Client: Which surface does this nanobody cover? The target is a carrier domain-containing protein from Alteromonas, possibly just one domain of it.

Target sequence: MSLSHITQFIVEYIEENTSEAAPSIDATTEFATSGILDSFAILNLIITLESEFEIKFSIDELSDESIRTVGPLAKLVHAKRGDS

Starting nanobody: QVQLVESGGGLVQAGGSLRLSCGASGTDLSKAYNGWYRQASGKQRELVASISKRDRIVYADSVKGRFTISRDNAKNTVYLQMNSLKPEDTAVYYCKAIRFYPYYTEKYWGQGTQVTVSS

The two are predicted to dock like this:
Amino acid sequence: MSLSHITQFIVEYIEENTSEAAPSIDATTEFATSGILDSFAILNLIITLESEFEIKFSIDELSDESIRTVGPLAKLVHAKRGDS
Amino acid sequence: QVQLVESGGGLVQAGGSLRLSCGASGTDLSKAYNGWYRQASGKQRELVASISKRDRIVYADSVKGRFTISRDNAKNTVYLQMNSLKPEDTAVYYCKAIRFYPYYTEKYWGQGTQVTVSS
């Protein structure tokens, strides 16, 4: 399982769940305060990542503002798969 | 009911080629994130290749340059062309389709097809 795969998965999720026609989605995309994803879509993203990659996020990780951006979120998922 | 059915597996000598097919019914693969996964005996299932709704493709490093994923939307079918096969490619190969929705995600698996590569 690679960082590229995780990143692409998150990008695909955002492209299918954006509330408006968004510009190109990539690793630099901030998806929360930008309005690209609403709070339910963000929650569903977290649940989907936990199920797909067989990981669990901690409360501290979920509180971290940096994981509201595609790249940092993908890196966190990748690191947690390596620790499993 | 959604069904994914893999075909094209079998026994092949190292250096040979196989083409796997995944036909779908009950869901439109043109709207899905599609992937091929494999599971060797005693190992966890791993991604081999994925293709997004927008034709963005990712390969596992171990198969890059040898395997090609593609989708034929008219036939509602995803393919995996496997060239230069090695014994370490021996596994059950599974097709997966993922449909994303605003509040939930649907995931579907095929039953798998065995690929055995002899040295």

Consultant: It covers a mostly helical face. Target H5, F9 and Y13 offer rings to lie against, with acidic E12, E15 and E16 alongside, while F40, T48, S51 and E52 meet CDR3. Numbering is sequential along each chain, with no antibody scheme. The structures are models, so every effect on binding is a prediction rather than a measurement.

Client: Take the starting nanobody as the template, meaning the best design so far. What do S52→V and T105→D do?

Consultant: S52 in CDR2 grazes target Q8 and E12, and T105 in CDR3 touches and hydrogen-bonds to target T48. This mutant is expected to be a much weaker binder. It has no reliable placement, so its contacts are unknown, though aspartate may be unwelcome near an acidic surface.

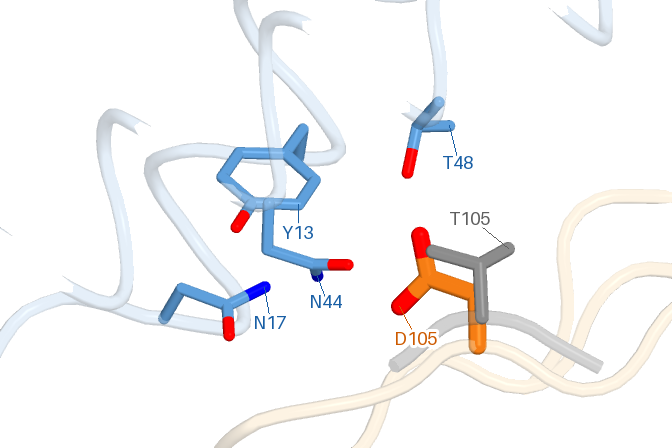
T105→D overlaid on the template's pose near target N44 and T48, with the old side chain gray, the new one orange and target residues blue. Throughout, dashed lines are the polar contacts of just the one model drawn; the text follows the consensus of the predictions, so the two can differ.

Client: And S52→I with R56→Q?

Consultant: Besides S52's light contact, this changes CDR2's R56, which lies against target Q8 and forms a salt bridge with E15. The pair is predicted to weaken binding greatly. No dependable complex emerges; lost charge pairing or crowding at position 52 could be responsible.

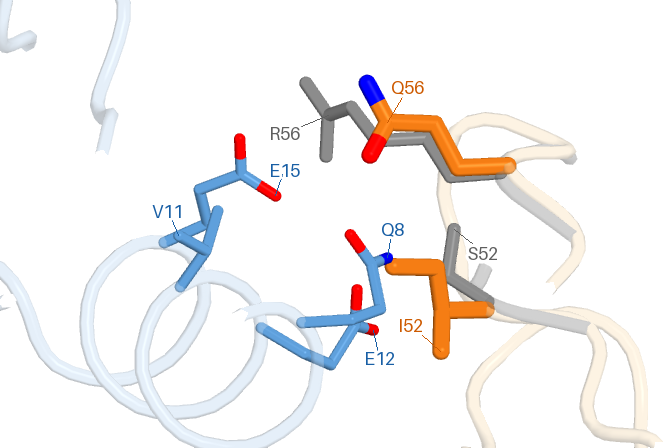
R56→Q and S52→I overlaid on the template's pose, with target Q8, E12 and E15.

Client: What about Y33→E and Y104→F?

Consultant: Y33 in CDR1 rests on target H5, Q8, F9 and E12, while Y104 in CDR3 only brushes target N44. The combination is computed to be unfavorable. F104 keeps that faint contact, but E33 hardly reaches the target. Trading a broad ring for a negative charge near target E12 is the likelier cause.

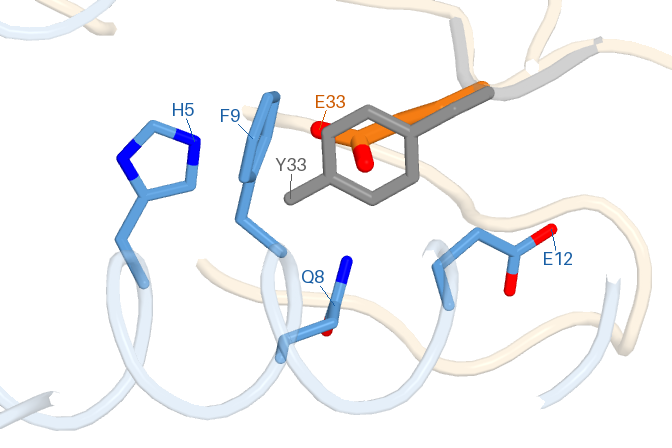
Y33→E with target H5, Q8, F9 and E12.

Client: Suppose R56→Q comes with F100→Y.

Consultant: R56 pairs with target E15, and F100 in CDR3 nestles among target F9, E12, Y13 and E16. A much weaker binder is expected. Its position is uncertain, so the missing charge and the added hydroxyl both remain suspects.

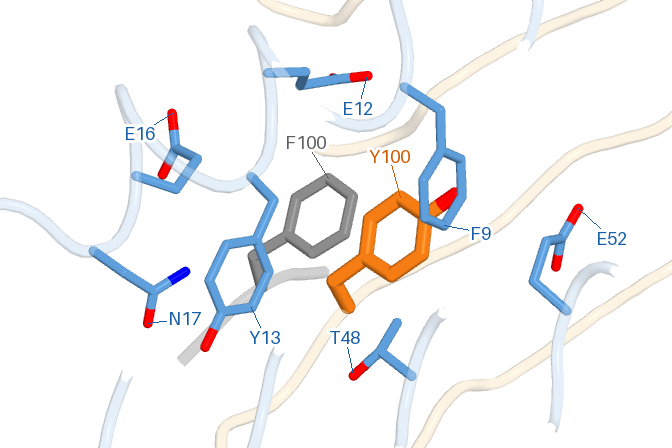
F100→Y with target F9, E12, Y13 and E16.

Client: How do F100→I and T105→Q fare?

Consultant: They replace the ring beside target F9 and Y13 and the hydrogen-bond partner of target T48. Together they are computed to be highly unfavorable. The model finds no convincing arrangement, perhaps because two CDR3 footholds change at once.

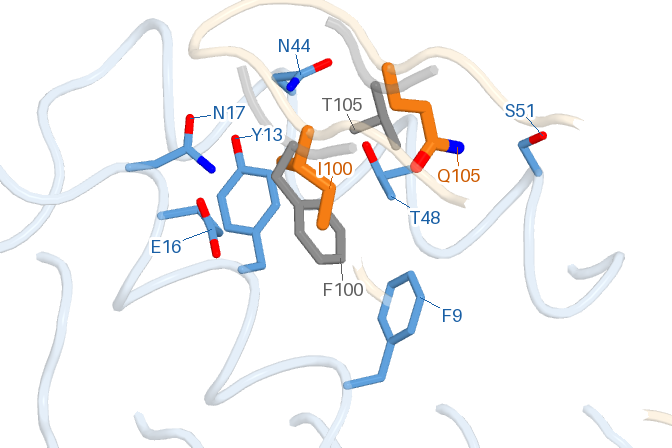
F100→I and T105→Q with target F9, Y13 and T48.

Client: What happens with K96→Y and P102→M in CDR3?

Consultant: K96 forms a salt bridge with target E52, and P102 skims target N17. These substitutions are predicted to weaken binding. Y96 only grazes target H5, and M102 makes faint contacts. Binder S52 gains a hydrogen bond to target E12, but binder K107 loses its bond to target S51. The loss of polar links around target E52 plausibly dominates.

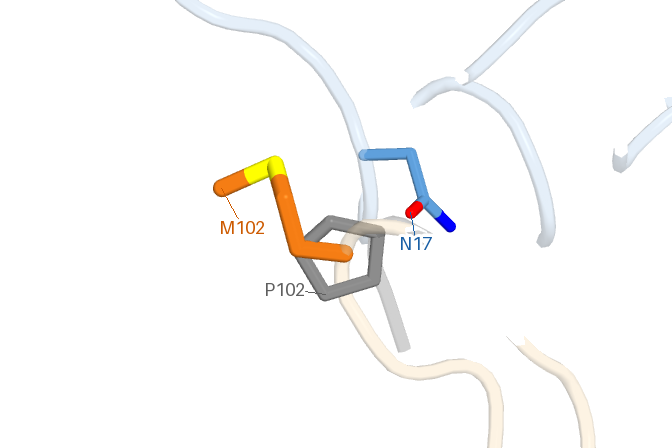
P102→M beside target N17.

Client: And P102→W with K107→Y?

Consultant: P102 has just that light touch, whereas K107 in CDR3 hydrogen-bonds to target S51 and pairs with E52. This mutant is expected to be a weaker binder. Its placement is unreliable. Tyrosine cannot replace lysine's charge, but the bulky tryptophan could also contribute.

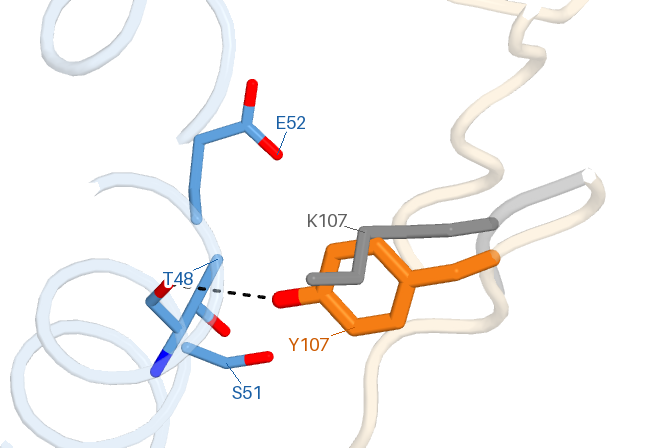
K107→Y with target T48, S51 and E52.

Client: What does K53→S do alone?

Consultant: K53 in CDR2 lies against target E16, forms a salt bridge with it, and bonds to target E12 through its backbone. The substitution is predicted to strengthen binding, and this mutant becomes the template. S53 keeps the backbone bond and adds hydrogen bonds to both glutamates. A short hydroxyl side chain may fit here without the cost of pinning down a flexible lysine.

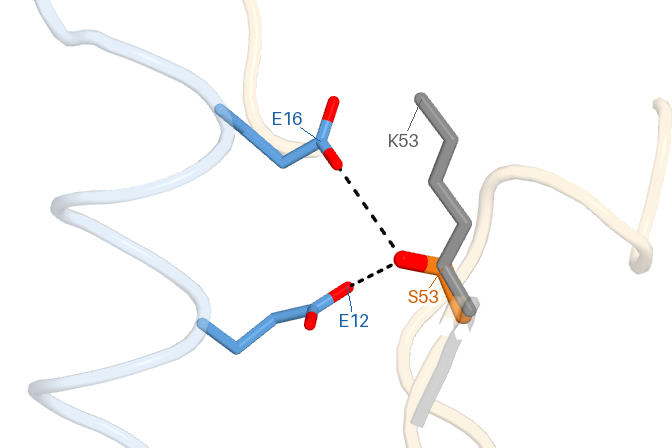
K53→S with target E12 and E16.

Client: On that template, how do R56→F and F100→L behave?

Consultant: R56 meets target Q8 and E15, and F100 covers target F9, E12, Y13 and E16. The result is computed to be strongly unfavorable. No trustworthy complex forms in the model. Greasy replacements may supply neither arginine's charge nor phenylalanine's flat shape.

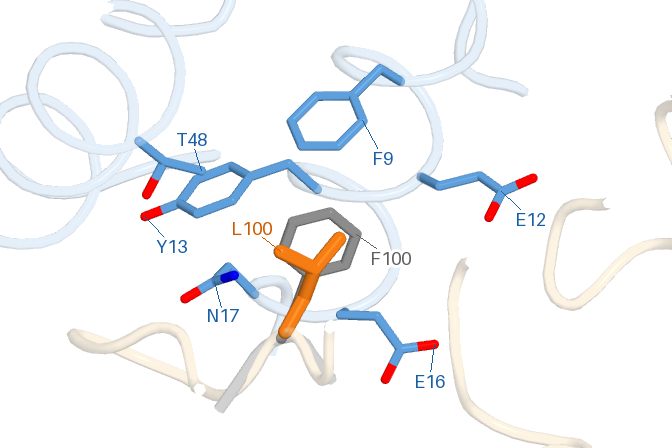
F100→L with target F9, E12, Y13 and E16.

Client: What about Y33→F with I98→V?

Consultant: In this template, Y33 rests on target H5, Q8, F9 and E12 and hydrogen-bonds to H5, while I98 in CDR3 touches target F9. The mutant is expected to be a much stronger binder and takes over as the template. Both new residues keep their packing partners, and binder S50 now supplies the hydrogen bond to target H5. Trimming a hydroxyl and a methyl group may let the surfaces settle together, though neither substitution can take the credit alone.

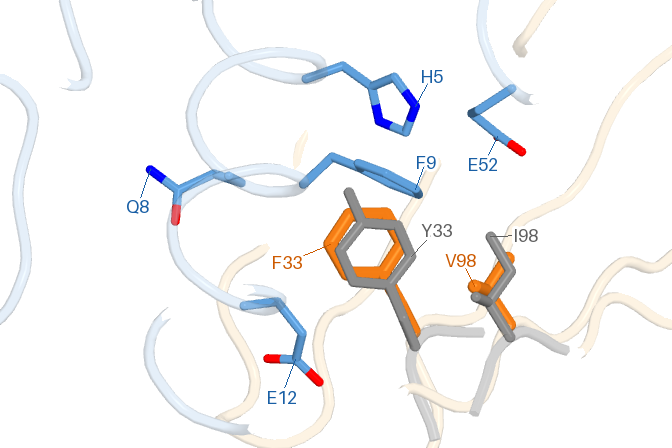
Y33→F and I98→V with target H5, Q8, F9 and E12.

Client: How about F33→H and Y103→R?

Consultant: F33 covers those same target residues. Y103 in CDR3 now lies against target D38, F40 and A41, hydrogen-bonding to D38. This pairing is predicted to weaken binding sharply. H33 bonds to target E12 but leaves H5 and Q8, and R103 retains only F40. Binder R54 also loses salt bridges to target E12 and E16. The new polar bonds apparently cannot repay the lost packing.

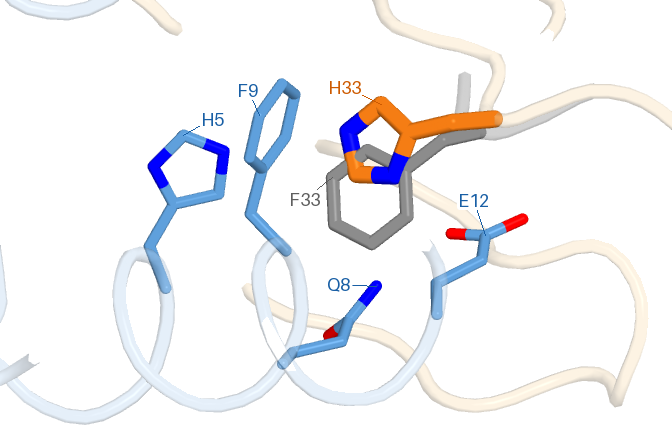
F33→H with target H5, Q8, F9 and E12.

Client: And V58→A with F100→Y?

Consultant: V58 in CDR2 sits against target S4 and H5, and F100 against the patch around target Y13. The mutant is computed to be very unfavorable, with no settled orientation. Alanine may leave a gap, and tyrosine's hydroxyl may fit poorly, but the effects cannot be separated.

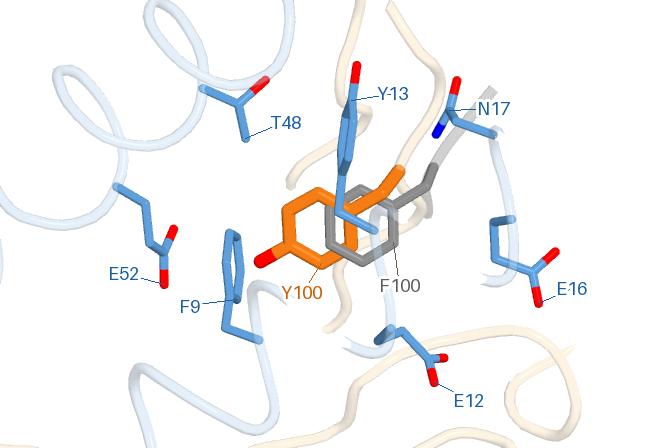
F100→Y overlaid on the template's pose, with target F9, E12, Y13 and E16.

Client: What follows from F33→S and T105→L?

Consultant: F33 spans target H5 through E12, and T105 bonds to target T48. Expect a far weaker binder. S33 keeps only a hydrogen bond to target E12, while L105 touches target F9 and T48 without bonding. Despite some gains elsewhere, binder S50 loses target H5 and binder V98 loses target F9, suggesting that the cluster around the ring comes apart.

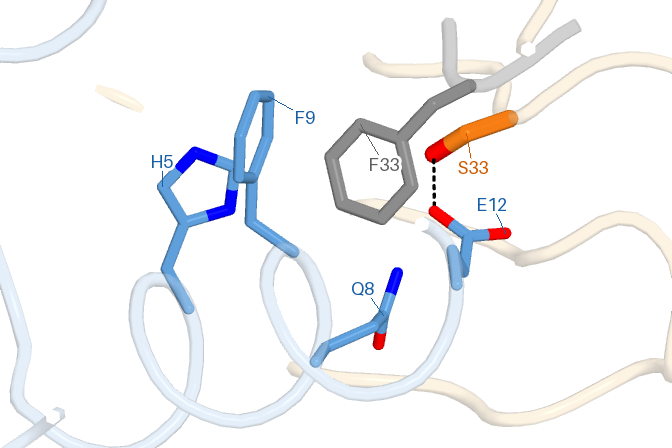
F33→S with target H5, Q8, F9 and E12.

Client: What about V58→Q by itself?

Consultant: The valine contacts target S4 and H5. Replacing it with glutamine is predicted to weaken binding. Q58 leaves both and leans on target Q8 instead, so a compact nonpolar side chain seems better suited to this spot.

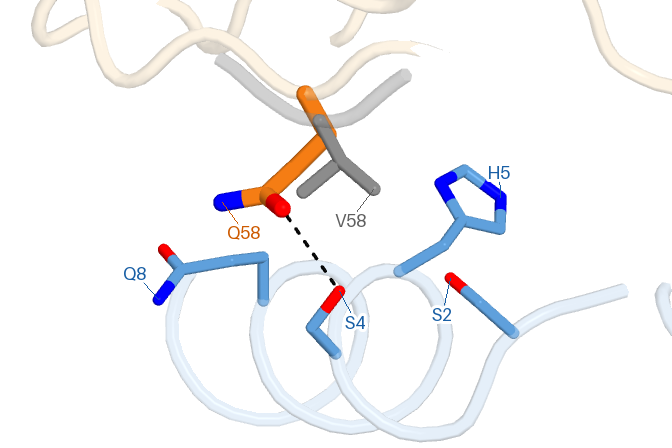
V58→Q with target S4, H5 and Q8.

Client: And A32→T with Y101→Q?

Consultant: A32 in CDR1 grazes target E12, and Y101 in CDR3 brushes target N17 and N44. The pair is computed to be roughly neutral, so the template stays. Both new residues remain peripheral, which probably explains the tolerance. Binder R54 loses its salt bridge to target E12 at little apparent cost.

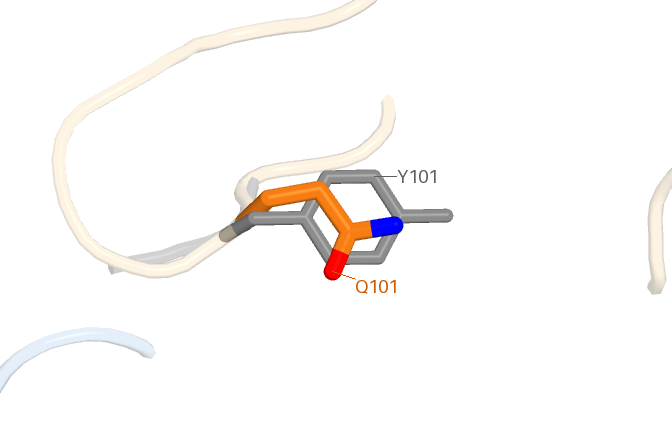
Y101→Q, with no target residue close enough to be drawn.

Client: What if F33→Y accompanies F100→I?

Consultant: These rings share target F9 and E12, with F33 also reaching H5 and Q8, and F100 reaching Y13 and E16. The change is predicted to weaken binding considerably. Both replacements keep the same packing partners, and binder Y103 even gains backbone hydrogen bonds, so the contacts do not explain the result.

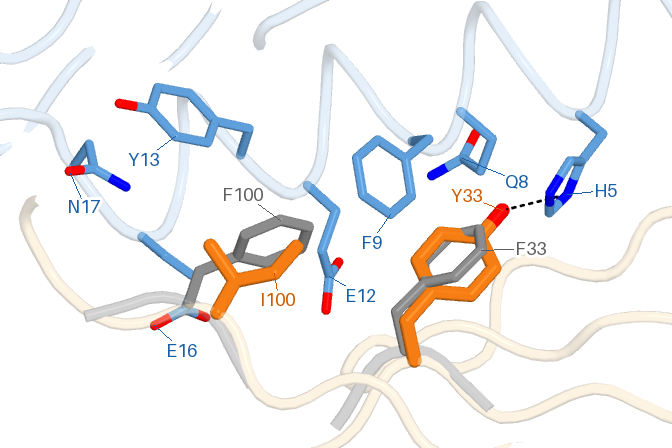
F100→I and F33→Y with target H5, F9, E12 and Y13.

Client: How do F33→W and Y103→N compare?

Consultant: F33 covers the patch around target H5 and F9, and Y103 meets target D38, F40 and A41. This mutant is expected to be a much weaker binder. W33 loses H5 and Q8, N103 keeps only F40, and binder R54 and F100 both lose target E16. Tryptophan may be too large for its site and asparagine too small for its own.

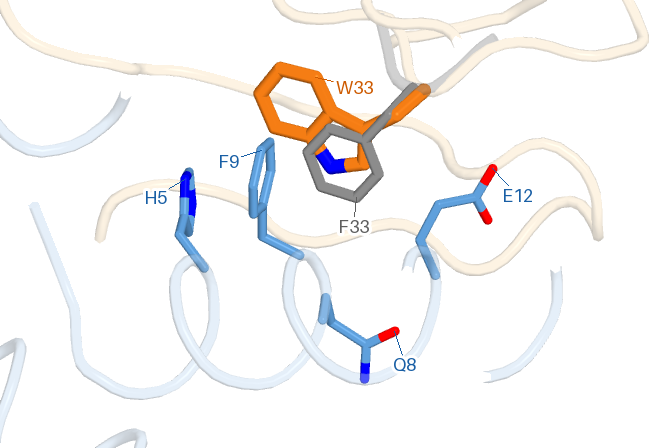
F33→W with target H5, Q8, F9 and E12.

Client: What do Y101→P and P102→N do?

Consultant: Both old residues skim target N17, and Y101 also brushes N44. The pair is computed to be favorable, making this the new template. P101 stays peripheral, but N102 forms a backbone hydrogen bond to target N17. Binder F100 gains backbone bonds to target E16 and N17, and binder R99 pairs with E16. Binder R54 gives up its bridges to target E12 and E16, and binder Y103 leaves target F40. Shifting the proline probably reshapes the loop so its backbone can meet the target.

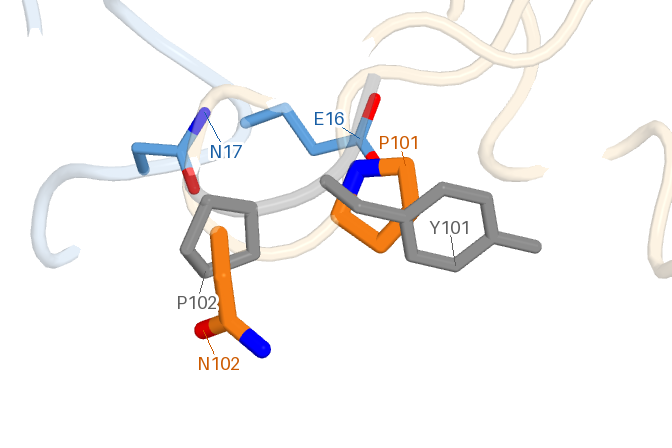
P102→N and Y101→P with target E16 and N17.

Client: And V58→I with R99→F?

Consultant: V58 touches target S4 and H5, and R99 in CDR3 has that salt bridge to target E16. These substitutions are predicted to weaken binding greatly. I58 trades H5 for Q8, F99 finds no lasting partner, and the backbone bonds from binder F100 and N102 disappear. Arginine may help hold the loop in place, although isoleucine could share the blame.

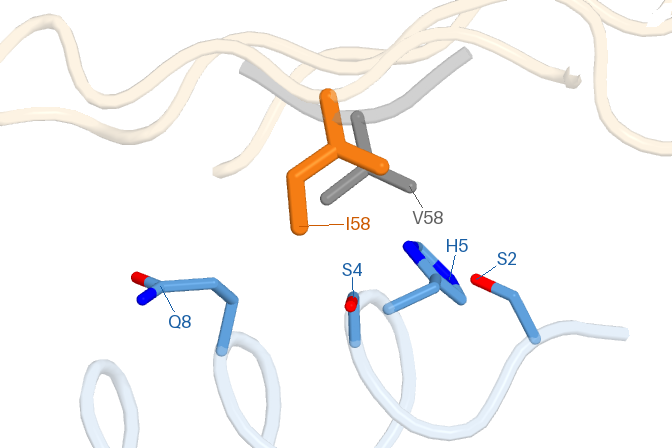
V58→I with target S4, H5 and Q8.

Client: Which design comes out best overall?

Consultant: The one carrying Y33→F, K53→S, I98→V, Y101→P and P102→N. It is expected to be a much stronger binder than the starting nanobody, and its interface is modeled with confidence.

Final sequence: QVQLVESGGGLVQAGGSLRLSCGASGTDLSKAFNGWYRQASGKQRELVASISSRDRIVYADSVKGRFTISRDNAKNTVYLQMNSLKPEDTAVYYCKAVRFPNYYTEKYWGQGTQVTVSS

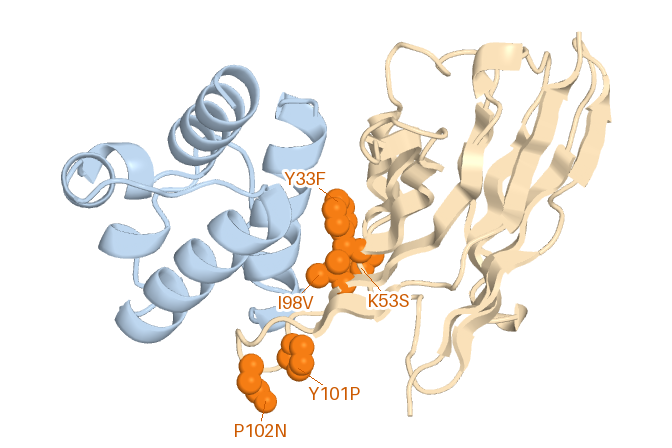
The whole final complex, with the target pale blue, the binder pale orange and side chains that differ from the start as orange spheres.

Client: So what does this target want from a binder?

Consultant: The predictions favor phenylalanines at binder positions 33 and 100, covering the target helix from H5 to E16, with compact valines at 58 and 98. Around them, they favor serines at binder 50 and 53 for hydrogen bonds to target H5 and E12, and threonine at 105 for target T48. Positive charges suit the surrounding glutamates: binder R54 and R56 for target E15, R99 for E16, and K96 and K107 for E52. In CDR3, the models prefer P101 with N102, which brings backbone bonds to target E16 and N17, followed by a tyrosine at 103.

They disfavor replacing either phenylalanine, putting glutamine at 58, enlarging S52, or removing the charge at 56, 96, 99 or 107. Most of those warnings come from paired substitutions, so individual blame is uncertain. Nor does every salt bridge need keeping: at binder position 53, the predictions favor a small hydrogen-bonding serine over lysine.